Target, a RelE/ParE family toxin (type II toxin-antitoxin system) from a Chloroflexia bacterium: MMSNIEFRVSPRAEQDLAAIRNYTRKTWGTGQEDAYALVIRNAFGRIQAFPEIGRRVSEQRPTVHELVLEYPTIVYQYAANTVTILRIVNPRRRRKH

Starting nanobody: QVQLQESGGGLVQAGGSLRLSCTTSGLRSIRYTLSWFRQAPGEEREFVGAINWLLGTTDYADSVKGRFTISRDNAKNTFYLQMNSLKTEDTAVYYCAALGFLGGYRVEDVKYWGQGTQVTVSS

Backbone model:
């Protein structure tokens, strides 16, 4: 049974995605950039369908989860019928921020 | 004051091509899936295709797959519907529309509508 969960992407997560897409395009070309976009879209869809699929990050922030994929890790908040994507982290291409 | 404005409609012969444009203002396209719908005379509005602005992913109705292509120009806040191999049944008013970021593609899911542009395909 699908719920009508509100789905948002934070400004920081938008920046994370833009950086990853730019790096992927420059390193591997537009084909790989497009394939990666689809991976992200599918992961977002899984979170929207099952908002507690990710593991909790800490006891101090009980609404914050992370979905750990081979590539990437998606950090999100789920509360009040709303999912907000907080970060998109690629552990292999270290982010300074 | 969200506005979506279509252009490029007109009369074209079957087998021909036409490109529609939609320019957006008053919204951040990156937060939306942007889309084309159409309405033939006496019919309900139907989904044609969509692009998620942030992710660049596209989807199309089965009736137009392989013939229609959506693309975007981030610098101009404009996205396009390229229509090739047009058929008389493609005759309709075409609307651009804004959908939720991961929302469905039903008419009731649309948050903002454009005014529509007529496409007429003659045999």

The site combined a target strand carrying Phe7 and Val9 with helices carrying Leu17, Ile40 and Phe44, a hydrophobic surface flanked by Glu14, Arg21 and Arg41. From the nanobody's CDR2, Leu54 rested on target Leu17, Leu55 on Ile40 and Arg41, and Thr57 on Ala37, Leu38 and Arg41. From CDR3, Phe101 and Leu102 shared target Phe7 and Phe44. Ile30 of CDR1 touched target Glu14, and framework Arg72 sat near the like charge of target Arg21.

Numbering is sequential along each chain and follows no antibody scheme. All structures and binding effects described here came from computational prediction, with none measured at the bench.

## Mutant 1: position 54

Tyrosine in place of Leu54, in CDR2, ranked worse than the starting design. The leucine had lain against target Leu17, whereas the mutant could not be placed with confidence. A bulkier ring with a polar tip may have fitted that aliphatic contact poorly.

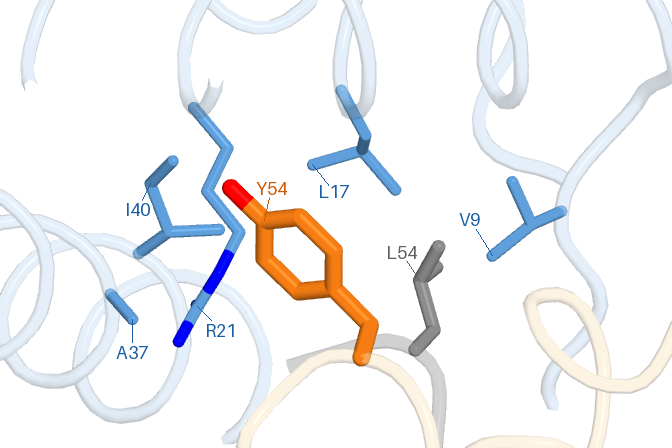
Tyrosine in place of Leu54 near target Leu17 and Arg21, with the old side chain gray, the new one orange and target residues blue. Here and below, any dashes link polar atoms that lie close in one sampled model; the discussion ignores those that don't recur across predictions.

## Mutant 2: position 55

With tyrosine in place of Leu55, also in CDR2, predicted affinity fell. The leucine had packed against target Ile40 and Arg41, and no reliable pose emerged without it. The space against this helix was perhaps too tight for a rigid ring.

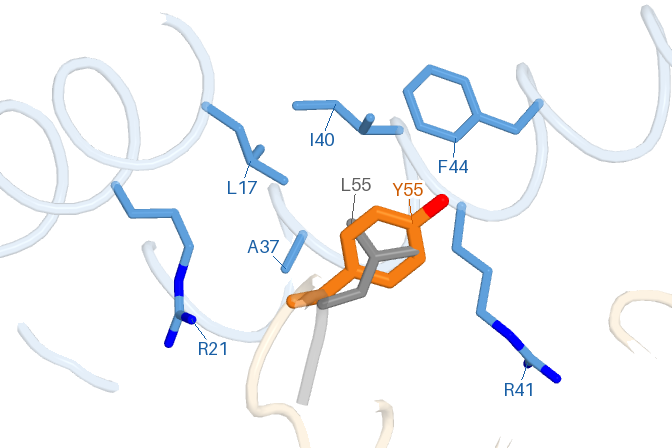
Tyrosine in place of Leu55 beside target Ile40, Arg41 and Phe44.

## Mutant 3: positions 57 and 101

Glutamine in place of Thr57 (CDR2), combined with tryptophan in place of Phe101 (CDR3), ranked worse. The threonine had touched target Ala37, Leu38 and Arg41, and the phenylalanine Phe7, Val9 and Phe44. The new pose was uncertain, and neither mutation could be blamed separately.

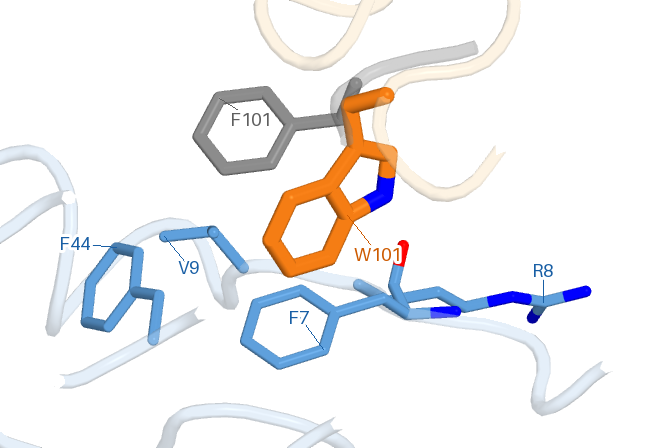
Tryptophan in place of Phe101, overlaid on the earlier pose near target Phe7, Val9 and Phe44.

## Mutant 4: position 57

Predicted affinity rose with tryptophan in place of Thr57, and this mutant became the current lead. Of the threonine's target partners, tryptophan kept only Arg41, whose long, charged side chain can pair well with an indole ring.

Elsewhere, binder Arg31 gained packing against target Pro11 and a salt bridge to Glu14, binder Leu55 reached target Leu17, and binder Arg72 was no longer close to target Arg21. The benefit may have come partly from this wider adjustment.

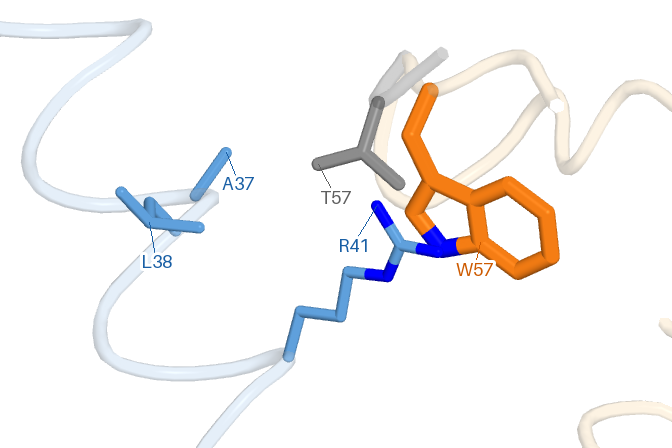
Tryptophan in place of Thr57 beside target Ala37, Leu38 and Arg41.

## Mutant 5: position 31

Glycine in place of Arg31, in CDR1, ranked far worse than the current lead. It removed the side chain that had met target Pro11 and Glu14, and the complex was no longer predicted confidently. Lost charge pairing and a looser loop were both plausible causes.

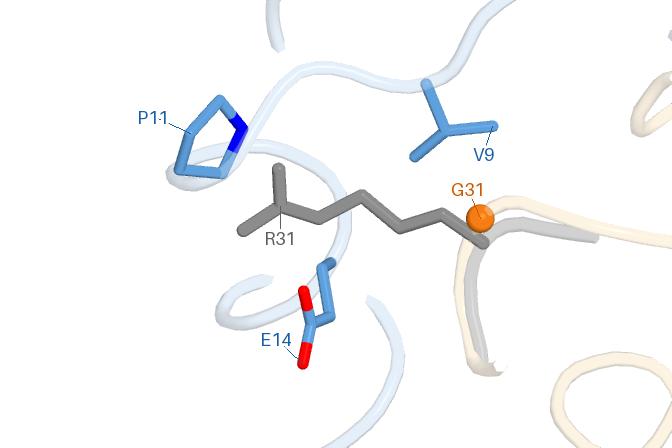
Glycine in place of Arg31, overlaid on the earlier pose near target Pro11 and Glu14.

## Mutant 6: position 102

With isoleucine in place of Leu102, in CDR3, predicted affinity fell sharply. The leucine had nestled against target Phe7 and Phe44, with a backbone hydrogen bond to Gln48; the mutant had no dependable pose. The two side chains are isomers, which suggested that branching next to the backbone was the difficulty.

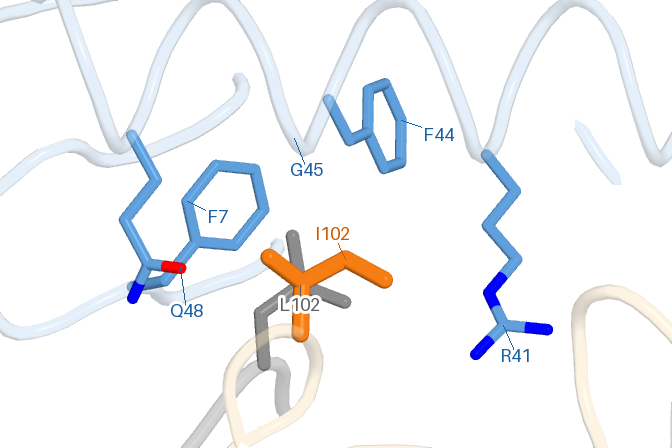
Isoleucine in place of Leu102 among target Phe7, Phe44 and Gln48.

## Mutant 7: positions 55 and 101

A mutant carrying phenylalanine in place of Leu55 and tyrosine in place of Phe101 ranked far worse. In the current lead, both original residues converged on target Phe44. Enlarging them may have crowded that patch, but the uncertain pose could not show either mutation's share.

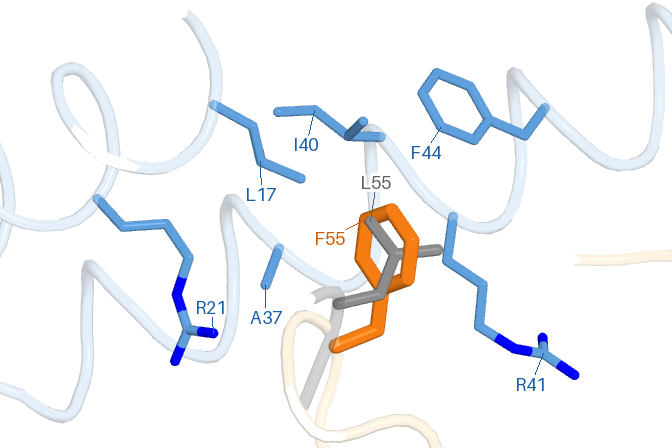
Phenylalanine in place of Leu55 near target Leu17, Ile40 and Phe44.

## Mutant 8: position 102

Valine in place of Leu102 brought a steep fall in predicted affinity. No trustworthy arrangement replaced the leucine's packing against target Phe7 and Phe44. Valine is shorter and, like isoleucine, branches at the beta carbon, so reach and shape may both have mattered.

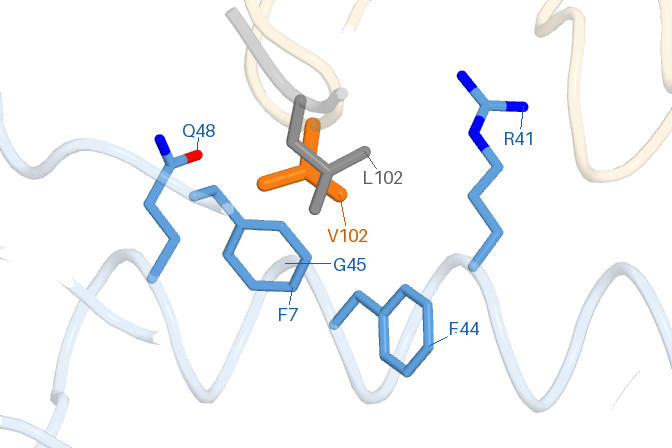
Valine in place of Leu102 beside target Phe7, Phe44 and Gln48.

## Mutant 9: position 55

On its own, phenylalanine in place of Leu55 ranked far worse. The leucine had contacted target Leu17, Ile40, Arg41 and Phe44, with a backbone hydrogen bond to Arg21, while the mutant's placement was unresolved. The ring was thus harmful without any change at binder position 101, probably because this hollow was already well filled.

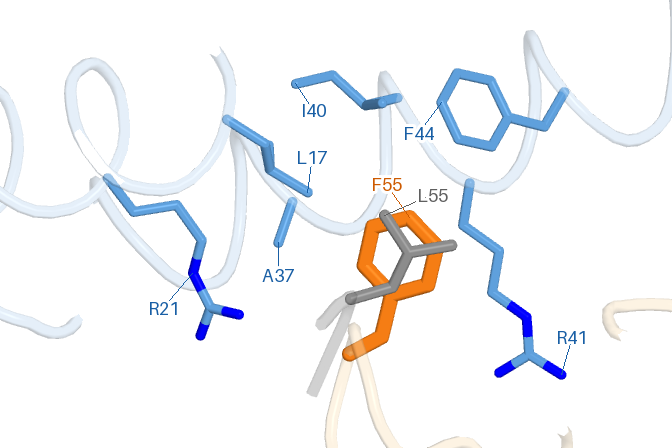
Phenylalanine in place of Leu55 among target Leu17, Ile40, Arg41 and Phe44.

## Mutant 10: position 55

Predicted affinity fell heavily with asparagine in place of Leu55. No convincing pose was found. Asparagine is close to leucine in size, but its polar amide would face target Leu17, Ile40 and Phe44, suggesting that the position needed hydrophobicity as well as fit.

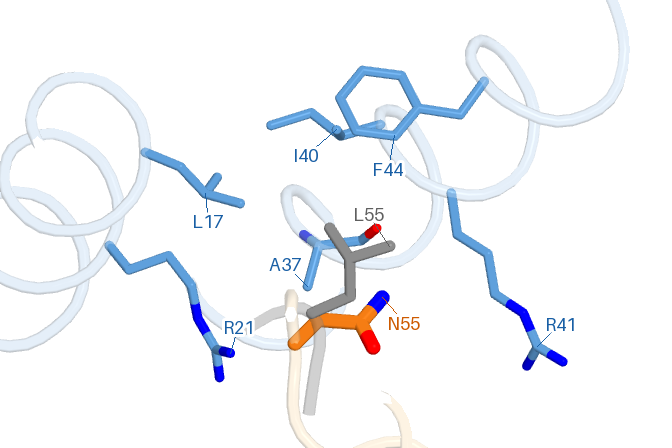
Asparagine in place of Leu55, overlaid on the earlier pose near target Leu17, Ile40 and Phe44.

## Mutant 11: position 102

Glycine in place of Leu102 ranked far worse. It left no side chain to cover target Phe7 and Phe44, and the binding geometry became uncertain. Avoiding a beta branch was apparently not enough without some nonpolar bulk.

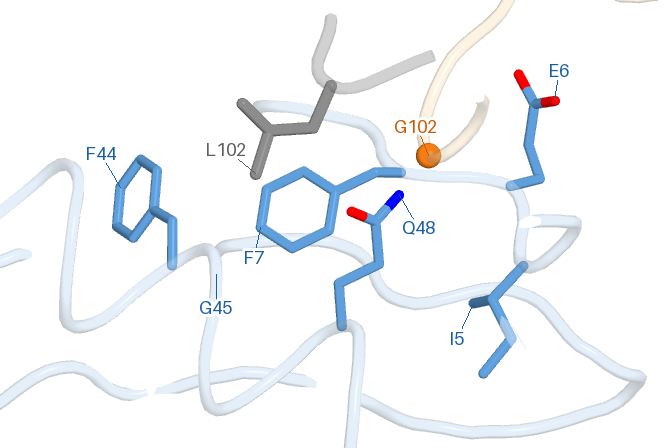
Glycine in place of Leu102, overlaid on the earlier pose near target Phe7, Phe44 and Gln48.

## Mutant 12: positions 30 and 102

Together, asparagine in place of Ile30 (CDR1) and methionine in place of Leu102 ranked better, and both joined Trp57 in the current lead. Asn30 kept the isoleucine's packing against target Glu14 and added a hydrogen bond to it, a natural pairing for an amide and a carboxylate. The flexible, unbranched Met102 preserved the contacts with target Phe7, Phe44 and Gln48. Either mutation, or both, could have supplied the gain.

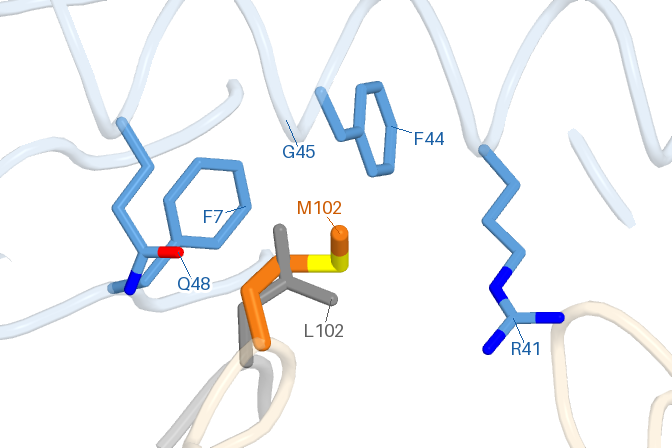
Methionine in place of Leu102 beside target Phe7, Phe44 and Gln48.

## Mutant 13: position 56

With leucine in place of Gly56, in CDR2, predicted affinity rose sharply, and the mutation was carried into the current lead. Glycine had only grazed target Arg21, whereas leucine packed against Arg21, Glu33 and Ala37. Binder Trp53 also gained a backbone hydrogen bond to target Arg21. The leucine probably filled unused space, where even charged residues offer nonpolar stems for packing.

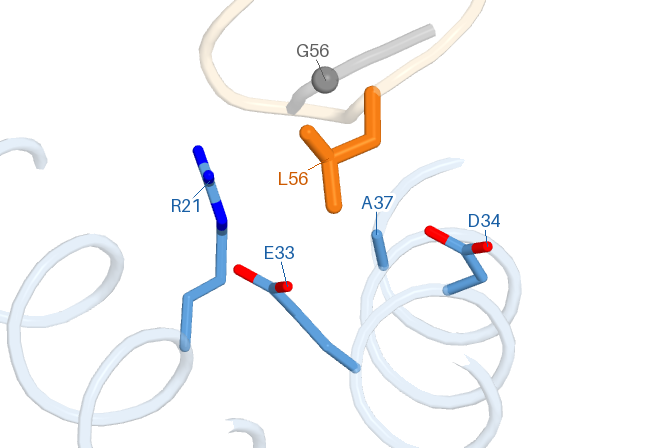
Leucine in place of Gly56 among target Arg21, Glu33 and Ala37.

## Mutant 14: position 102

Valine in place of Met102 ranked far worse than the current lead. It still touched target Phe7 and Phe44 and kept the backbone hydrogen bond to Gln48, so the contacts did not explain the loss. The result did match the earlier beta-branched mutants here.

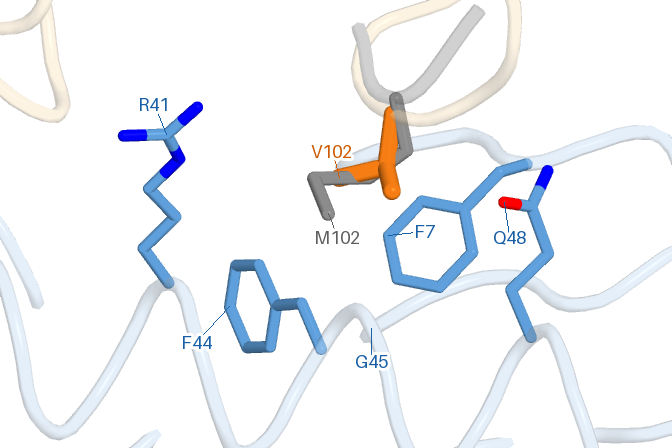
Valine in place of Met102 beside target Phe7, Phe44 and Gln48.

## Mutant 15: position 111

Predicted affinity fell steeply with arginine in place of Lys111, in CDR3. Both residues formed a salt bridge with target Glu6, but the mutant lost another, between binder Arg28 and target Glu14. The larger charged group may have shifted the nanobody at CDR1's expense.

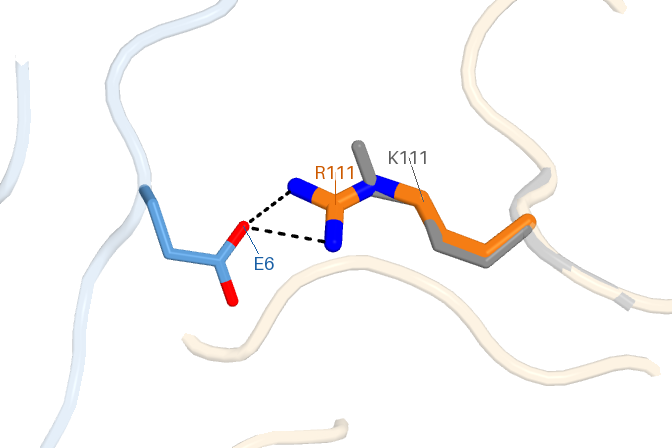
Arginine in place of Lys111 near target Glu6, with the old binder overlaid on the new pose.

## Mutant 16: position 54

Proline in place of Leu54 ranked far worse. The leucine had leaned on target Glu14 and Leu17, with a backbone hydrogen bond to Arg21; the mutant could not be positioned reliably. Proline likely both shortened the side chain's reach and distorted CDR2.

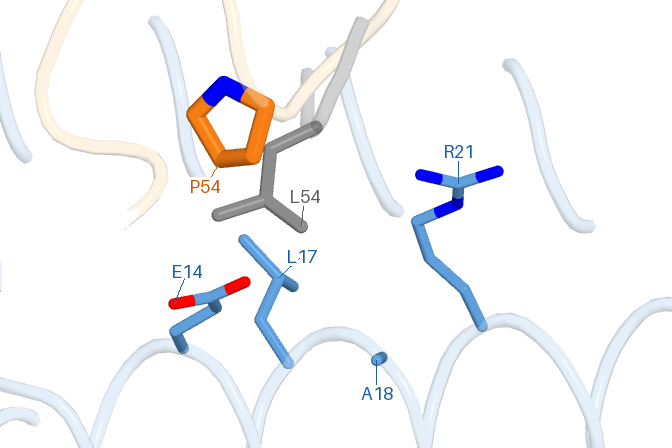
Proline in place of Leu54, overlaid on the earlier pose near target Glu14, Leu17 and Arg21.

## Mutant 17: position 101

Glutamine in place of Phe101 caused a large fall in predicted affinity. The ring had covered target Phe7, Val9 and Phe44, and without it the pose was doubtful. A polar amide was presumably a poor match for that nonpolar cluster.

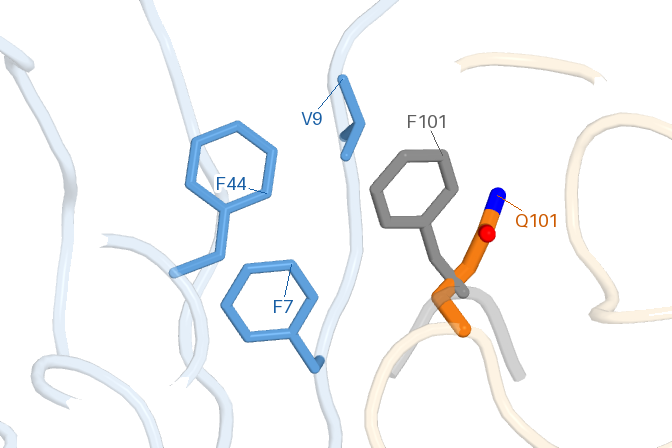
Glutamine in place of Phe101 beside target Phe7, Val9 and Phe44.

## Mutant 18: position 53

Tyrosine in place of Trp53, in CDR2, ranked about the same, and the current lead kept its tryptophan. The backbone hydrogen bond to target Arg21 persisted, which may explain why exchanging rings mattered little.

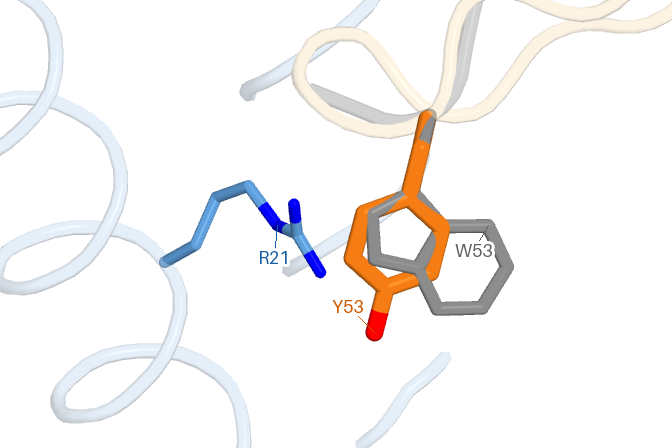
Tyrosine in place of Trp53 near target Arg21.

## Final design

Mutant 13 was the best overall and ranked far better than the start. It carried asparagine in place of Ile30, leucine in place of Gly56, tryptophan in place of Thr57 and methionine in place of Leu102, and its interface was predicted with confidence.

Final nanobody: QVQLQESGGGLVQAGGSLRLSCTTSGLRSNRYTLSWFRQAPGEEREFVGAINWLLLWTDYADSVKGRFTISRDNAKNTFYLQMNSLKTEDTAVYYCAALGFMGGYRVEDVKYWGQGTQVTVSS

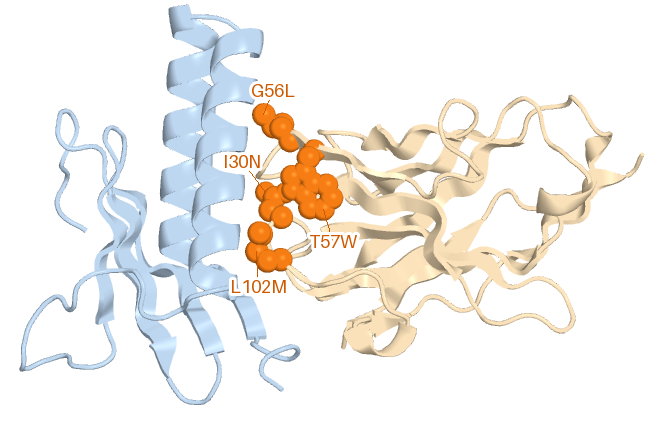
The final complex, with the target pale blue, the binder pale orange and side chains that differ from the start as orange spheres.

## What the predictions favored

The predictions favored closely fitted hydrophobic residues at the center: binder Leu54 against target Leu17, Leu55 against Ile40, Arg41 and Phe44, and Phe101 with methionine or leucine at 102 over target Phe7 and Phe44. They also rewarded more bulk in CDR2, with leucine at 56 against target Arg21, Glu33 and Ala37, and tryptophan at 57 against Arg41. Binder position 53 accepted tryptophan or tyrosine.

At the acidic edge, the preferred design met target Glu14 with binder Arg28, Asn30 and Arg31, and target Glu6 with binder Lys111, although Asn30 was only assessed alongside Met102.

In the binder, the predictions argued against tyrosine or proline at 54, aromatic rings or asparagine at 55, glutamine at 101, beta-branched residues at 102, glycine at 31 or 102, and even the charge-preserving arginine at 111.